Scientist: The target is a bacterial flavin reductase, with this sequence: MKILAVSGSLRKGSSNTALLLAAKRIAHDPLQIRIADPIDRIPHFNPDLDTDTPPKEVMEWRRELKEADAILFSSPEYAFAIPGVLKNALDWIVSSAELYGKPVGLINASPGYGGASKAQEALLGLLNVLTVKINDDCVLSIPSVNKKVDREGNILDEQTEKELRNCLQSLEHLIQASRPS

The starting minibinder has this sequence: MSEVEKKYEKYKDYLVSEKTMKDKKGNEYLLRTFMAEDEKKKVALVFFFLKGKKKIYGDERNFKYTDSQRSSLRDIVEIKGKIFFRHVLNNL

Computed backbone of the complex, before any changes:
């Protein structure tokens, strides 16, 4: 089962990216997690370019999403919203429907106590428009994240490890439920 | 298909969008989108994708939306119908 892990942060040492590294480390068979290359190489969305032959980077992005059995997003909250680069990447897949019925997990992590709730609400709304398959067990909020994971993806908190394992198990169940078609 | 015809009959009075859609080759299809809200404010989305005599059906029971999305609900439902259309075409 192939999971494409997508970080909404371009920042070196981001805790959201570190959580994807942690997920990759703790994942057991049959889950195989690959962390996507930074999404800032996707050009700005322009509907004039949304043709049968979009930019090469868009074609590669769509192919990676299509080939994955599930997507795991990890995103911070920037200015009470999702990062602009993540919004841009998602704008390119509205017309092409790669995430229709696709199992999705979502992590929102912040250094503060608030847990990135505005970004999480916005991203869930957008994923619903894209018609993903997601349930509450695949949605994780991690406040005070700097105390819970280091830059290398080592989990420093037993409760955080338990929540991340539960998220991955729930995502595995969604993949299994979507298979016989 | 009798099951598809039963679904259509159930939702026929809840039509919110009817659009002619085209594939890459210029073939025309009819997409009908229905939205029914029950007494408990649960929303059912129903899509019919028509090509000649062929009817393809999709639905989304208990469609959820945020308070911020309520004022745009009709537009959201229309976008979801277009995504359904693309999904069907990608799998023909």
């Amino acid at each position: 089962m192939k999971i494409l892990a997508v970080s909404g942060s371009l920042r070196k040492g981001s805790s959201n990216t570190a959580l994807l590294l942690a997920a990759k480390r703790i994942a057991h068979d049959p889950l195989q997690i690959r962390i996507a290359d930074p999404i800032d190489r996707i050009p700005h969305f322009n509907p004039d370019l949304d043709t049968d032959t979009p930019p090469k980077e868009v074609m590669e992005w769509r192919r990676e999403l299509k080939e994955a059995d599930a997507i795991l997003f990890s995103s911070p909250e920037y200015a009470f919203a999702i990062p602009g680069v993540l919004k841009n990447a998602l704008d390119w897949i509205v017309s092409s429907a790669e995430l229709y019925g696709k199992p999705v997990g979502l992590i929102n992590a912040s250094p503060g106590y608030g847990g990135a709730s505005k970004a999480q609400e916005a991203l869930l709304g957008l994923l619903n428009v894209l018609t993903v398959k997601i349930n509450d067990d695949c949605v994780l909020s991690i406040p005070s994240v700097n105390k819970k994971v280091d830059r290398e993806g080592n989990i420093l908190d037993e409760q955080t490890e338990k929540e991340l394992r539960n998220c991955l198990q729930s995502l595995e169940h969604l993949i299994q439920a979507s298979r016989p078609s | 298909m009798s099951e598809v015809e039963k679904k259509y009959e159930k939702y026929k009075d809840y039509l919110v969008s009817e659009k002619t859609m085209k594939d890459k080759k210029g073939n025309e299809y009819l997409l009908r989108t229905f939205m029914a809200e029950d007494e408990k404010k649960k929303v059912a989305l129903v899509f019919f994708f028509l090509k000649g005599k062929k009817k393809i059906y999709g639905d989304e029971r208990n469609f959820k939306y945020t308070d911020s999305q309520r004022s745009s609900l009709r537009d959201i439902v229309e976008i979801k119908g277009k995504i359904f259309f693309r999904h069907v075409l990608n799998n023909l």

All structures and binding outcomes here are computed, not measured.

Should H87F be avoided in the binder?

Colleague: Yes, predicted binding drops sharply. H87, on the binder's second helix, rests against target Y100, and the mutant has no reliably placed complex. Phenylalanine keeps a ring but lacks histidine's polar atoms, which may matter here. The starting design stays.

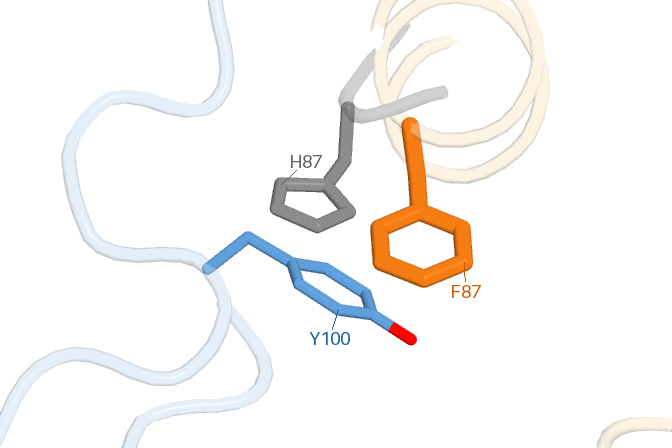
H87F beside target Y100, with the old side chain gray, the new one orange and target residues blue. Only one of the repeated predictions is pictured each time, with dashes for its possible hydrogen bonds; the discussion ignores those that don't recur across predictions.

Scientist: Would K51E be preferred over the starting design for engaging the target?

Colleague: Yes, it is predicted to bind better. Position 51, on the binder's third strand, makes no stable target contact as lysine or glutamate, so the contacts don't explain the gain from reversing its charge. K51E is carried forward.

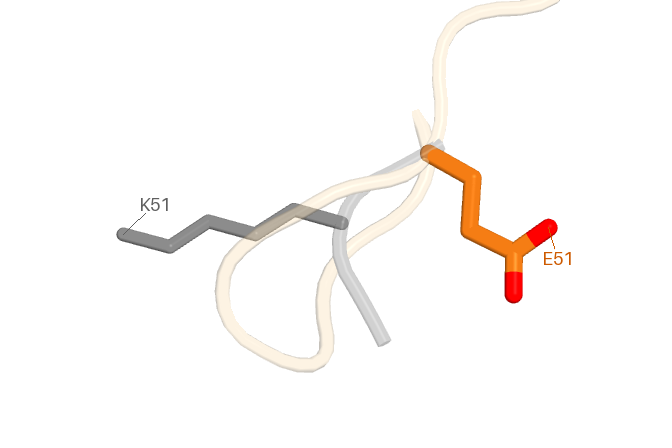
K51E, with the old binder laid onto the new pose and no target residue near enough to draw.

Scientist: I'm curious whether R86A leaves the target bound more firmly than the best design so far does.

Colleague: No, far less firmly in the prediction. R86, on the binder's second helix, hydrogen-bonds to the backbone of target S95 and lies against S96 and A97. Alanine has neither the reach nor the side-chain donors to grip that loop, which probably explains why no convincing complex emerges. R86 stays.

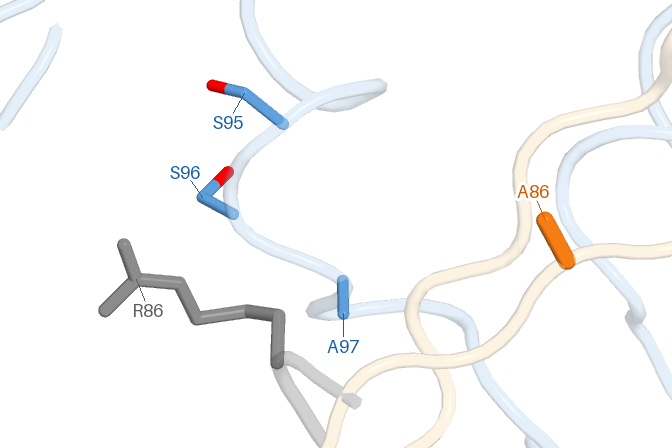
R86A laid onto the earlier design's pose, with target S95, S96 and A97.

Scientist: Explain whether T33V gains or loses affinity compared with the best design so far.

Colleague: It gains predicted affinity. Neither residue at this position on the binder's second strand has a lasting target contact. Elsewhere, binder F48 comes against target Y100, while binder I79 eases away from target V129. Valine suits strands and swaps a hydroxyl for a methyl, so it may help indirectly through the binder's own packing. T33V is kept.

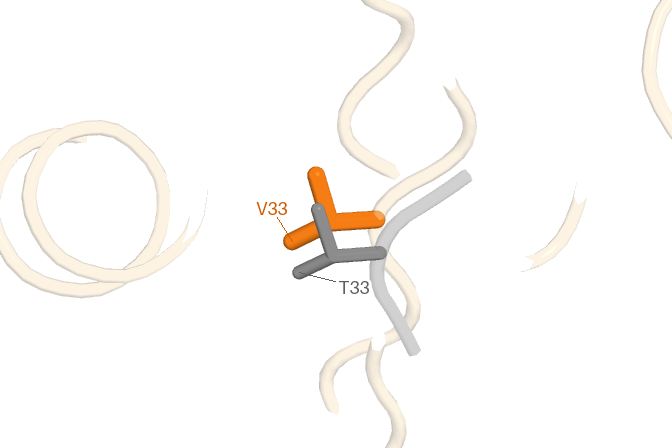
T33V, with no target residue close enough to be shown.

Scientist: What does K80L do to binding?

Colleague: Nothing notable; predicted binding holds steady. K80, on the binder's second helix, hydrogen-bonds to target N128 and T131 and leans on N128 and V129. Leucine keeps only the V129 contact, and binder F48 leaves target Y100. However, binder R61 now hydrogen-bonds to N128 and T131, which may compensate. The replacement isn't adopted.

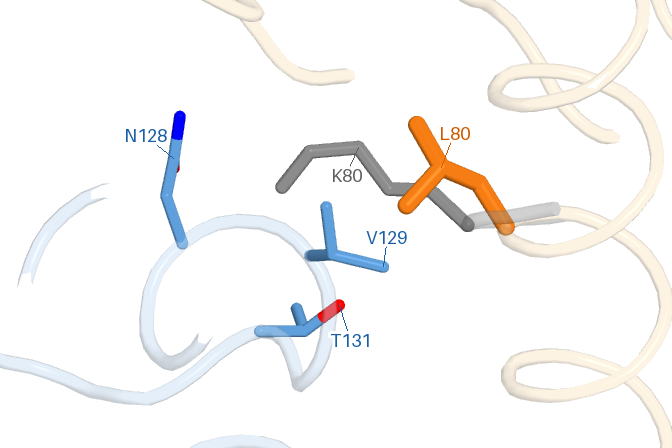
K80L with target N128, V129 and T131.

Scientist: Can you tell me how binding shifts, if at all, with I83K?

Colleague: The predicted shift is steeply downward. I83, on the binder's second helix, nestles among target A97, Y100 and L130, a largely nonpolar patch. The mutant finds no dependable binding position, plausibly because burying lysine's charge there is costly. I83 stays.

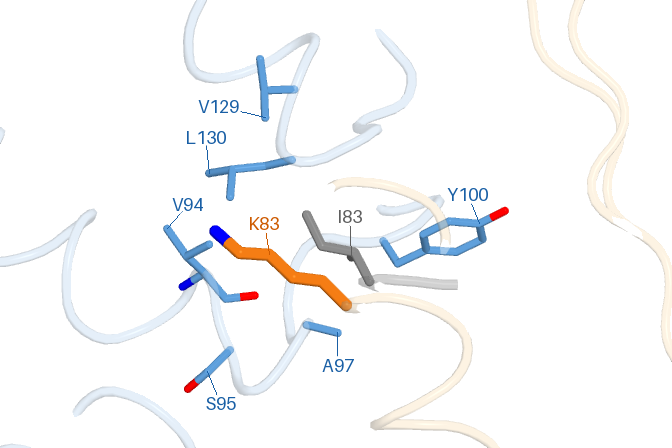
I83K laid onto the earlier design's pose, among target V94, S95, A97, Y100, V129 and L130.

Scientist: Should I79V+H87F be avoided?

Colleague: Yes, predicted binding drops. Both positions are on the binder's second helix. V79 sits against target V129, which I79 only grazes, and F87 meets target Y100 as histidine does. These contacts don't account for the loss. The earlier H87F mutant makes phenylalanine a suspect, but the design has changed since, and this pair doesn't separate the effects. Neither is kept.

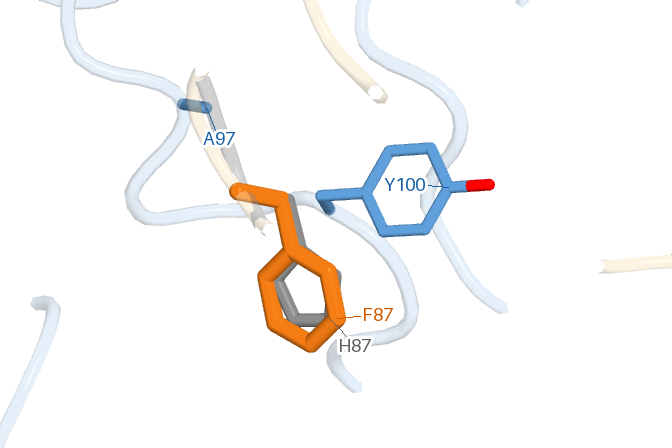
The H87F replacement with target A97 and Y100.

Scientist: Would F63Y be preferred over the best design so far?

Colleague: No, the best design so far is predicted to bind far better. F63, on the binder's fourth strand, lies against target N128. Tyrosine keeps that contact and reaches T131, while binder F48 loses target Y100. The added hydroxyl may be hard to accommodate, though the contacts alone don't explain so large a loss. F63 stays.

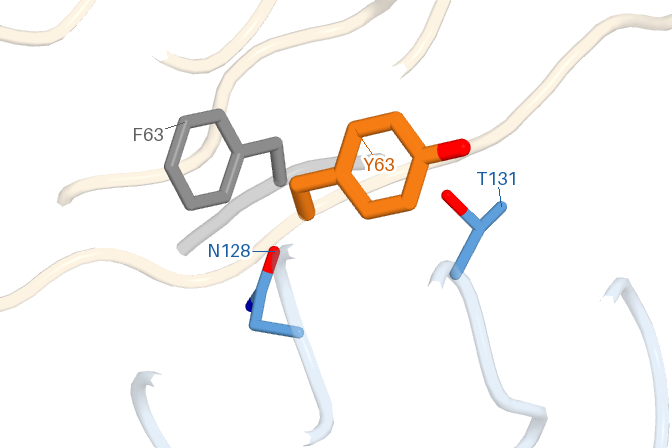
F63Y beside target N128 and T131.

Scientist: Does K24I leave the target bound more firmly?

Colleague: No, about as firmly, by prediction. K24, in a binder loop, lies against target D52 and forms a salt bridge with it. Isoleucine cannot pair with that charge and only brushes D52. The bridge seems to add little, perhaps because water competes for both charges. K24 is retained.

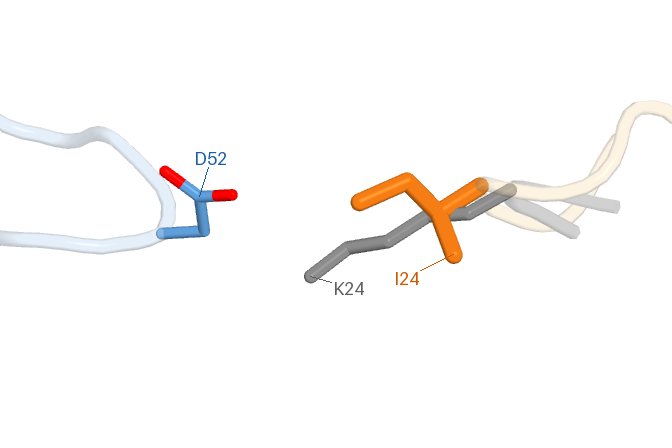
K24I next to target D52.

Scientist: Explain whether R61Q+S72N gains or loses affinity.

Colleague: It gains a great deal of predicted affinity. R61, on the binder's fourth strand, touches target T131 but sits near the like charge of target K133. Neutral glutamine removes that pairing and hydrogen-bonds to target Y100. Position 72, in a binder loop, has no persistent target contact either way.

Binder F63 and I83 also gain contact with target V129, and binder Q69 with target G125. Binder F48 loses Y100, and binder K80 gives up its bond to the side chain of target N128. Relief of repulsion and the new hydrogen bond are plausible reasons for the gain, but neither replacement is tested alone. Both are carried forward.

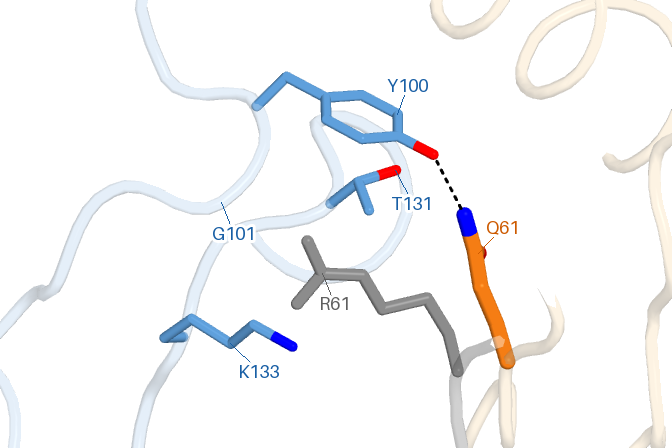
The R61Q replacement with target Y100, G101, T131 and K133.

Scientist: What does Q61L+F84I do to binding?

Colleague: It greatly weakens predicted binding. Leucine cannot make binder Q61's hydrogen bond to target Y100 and has no steady hold on the target. On the binder's second helix, I84 still touches Y100, but without phenylalanine's ring. Binder D59 loses its hydrogen bond to Y100 too, and binder K24 its salt bridge to target D52, while binder I79 takes up contact with target V129 and F63 loses it. A poorer fit around Y100 may be responsible, though the blame can't be divided. Neither is kept.

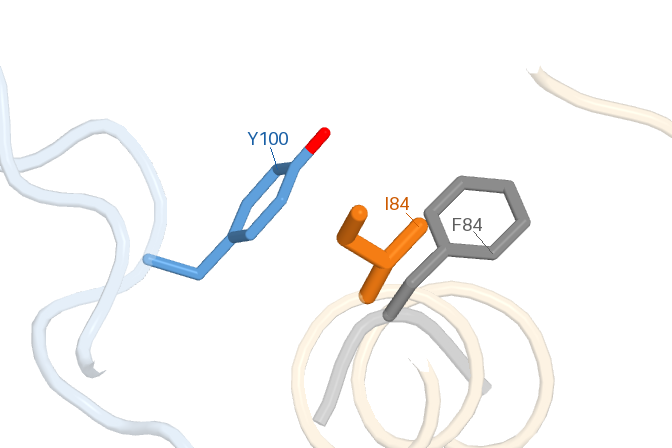
The F84I replacement beside target Y100.

Scientist: How does binding shift, if at all, with F63W?

Colleague: It shifts downward in the prediction. Binder F63 now lies against both N128 and V129 of the target, whereas tryptophan keeps only N128. Binder K64 loses its backbone hydrogen bond to N128, and binder Q69 loses its bond and packing with target G125, although binder I79 settles against V129. The larger ring may push this stretch of the binder off the target helix. F63 stays.

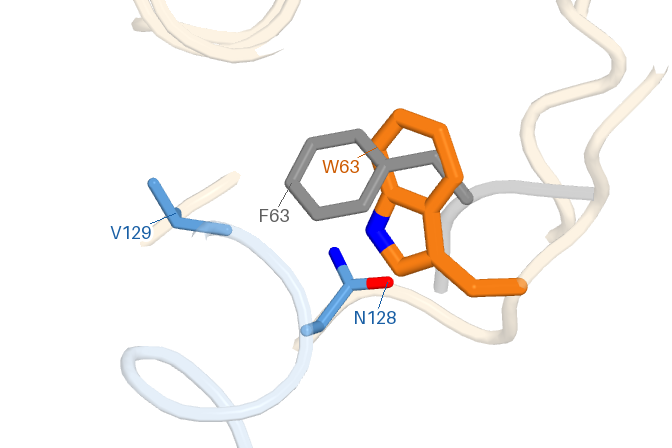
F63W with target N128 and V129.

Scientist: Should I79E+F84E be avoided?

Colleague: Yes, predicted binding falls heavily. On the binder's second helix, I79 skims target V94 and V129, and F84 rests on target Y100. With glutamates at both positions, no credible complex is predicted. Charges probably suit this nonpolar surface poorly and could also disturb the binder's fold, but either replacement might dominate. Neither is adopted.

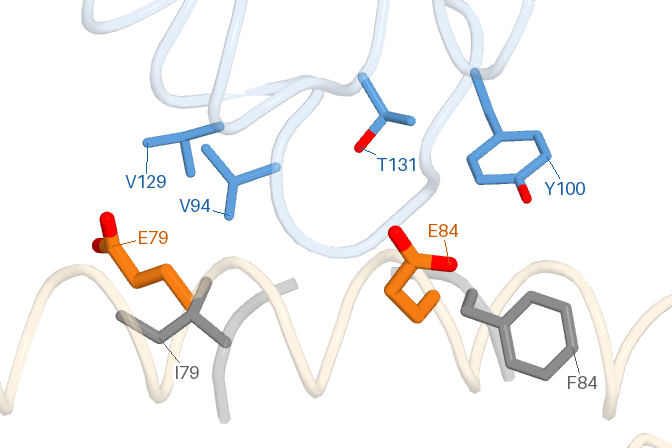
I79E+F84E with target V94, Y100, V129 and T131.

Scientist: Would I76L be preferred over the best design so far?

Colleague: No; neither is predicted to bind better. I76, on the binder's second helix, presses against target V129, while leucine makes only glancing contact. It is equally large and nonpolar, and other binder residues also cover V129, which may explain the tolerance. I76 stays.

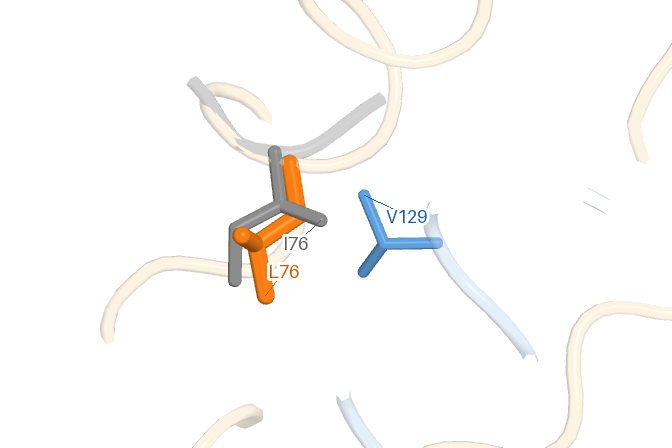
I76L beside target V129.

Scientist: I'm curious whether H87Y leaves the target bound more firmly.

Colleague: No, it is expected to bind about as firmly. Tyrosine at binder position 87 rests against target Y100 as histidine does, although binder R86 loses its hydrogen bond to the backbone of target S95. Both phenylalanine mutants fare worse, so a ring with a polar group may suit this position, though those comparisons start from different designs. H87 is retained.

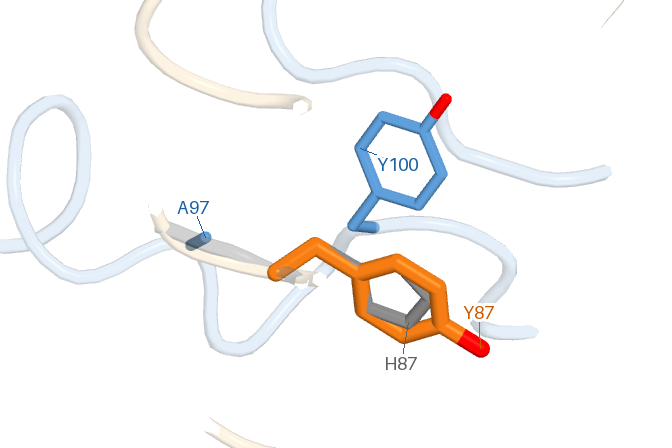
H87Y with target A97 and Y100.

Scientist: Explain whether Q61W+F63Y gains or loses affinity.

Colleague: It loses much of its predicted affinity. On the binder's fourth strand, W61 trades glutamine's hydrogen bond to target Y100 for a bond and packing with target N128. Y63 keeps N128 but loses target V129. Binder Q69 lets go of target G125, and binder I76 of V129. The bulkier rings may crowd this strand. F63Y alone fares badly in an earlier design, so the tryptophan's share is unclear. Neither is kept.

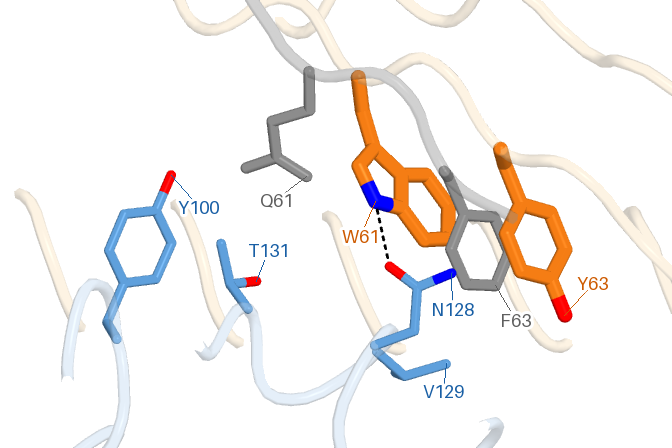
Q61W+F63Y with target Y100, N128, V129 and T131.

Scientist: Which design is best overall?

Colleague: The one carrying T33V+K51E+R61Q+S72N. It is predicted to bind far better than the start, with a confidently modelled interface. Its sequence is: MSEVEKKYEKYKDYLVSEKTMKDKKGNEYLLRVFMAEDEKKKVALVFFFLEGKKKIYGDEQNFKYTDSQRSNLRDIVEIKGKIFFRHVLNNL

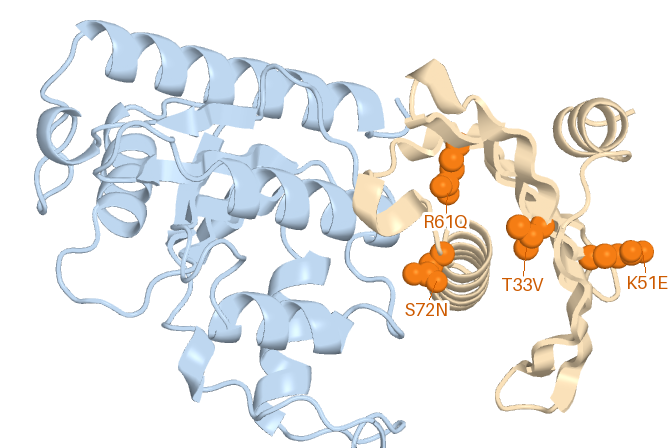
The whole final complex, with the target pale blue, the binder pale orange and side chains that differ from the start as orange spheres.

Scientist: What does this target want from a binder?

Colleague: The predictions favor nonpolar cover over target V94, A97, Y100, V129 and L130, with hydrogen bonds around it. On the binder's second helix, that means isoleucine at 83, a long donor like arginine at 86 for the S95 to A97 loop, and histidine or tyrosine at 87. F84 is worth keeping against Y100, though it is only replaced in pairs.

On the binder's fourth strand, they favor phenylalanine at 63, against target N128 and V129, and probably neutral, polar glutamine at 61, which joins D59 in bonding to target Y100. Binder K64 and Q69 add hydrogen bonds to the target backbone at N128 and G125. Away from the target, binder V33 and E51 help, while I24, L76 and L80 are each tolerated.

The predictions argue against charges on the nonpolar patch, alanine at binder position 86, phenylalanine at 87 and larger rings at 63. More tentatively, they also disfavor a positive charge near target K133.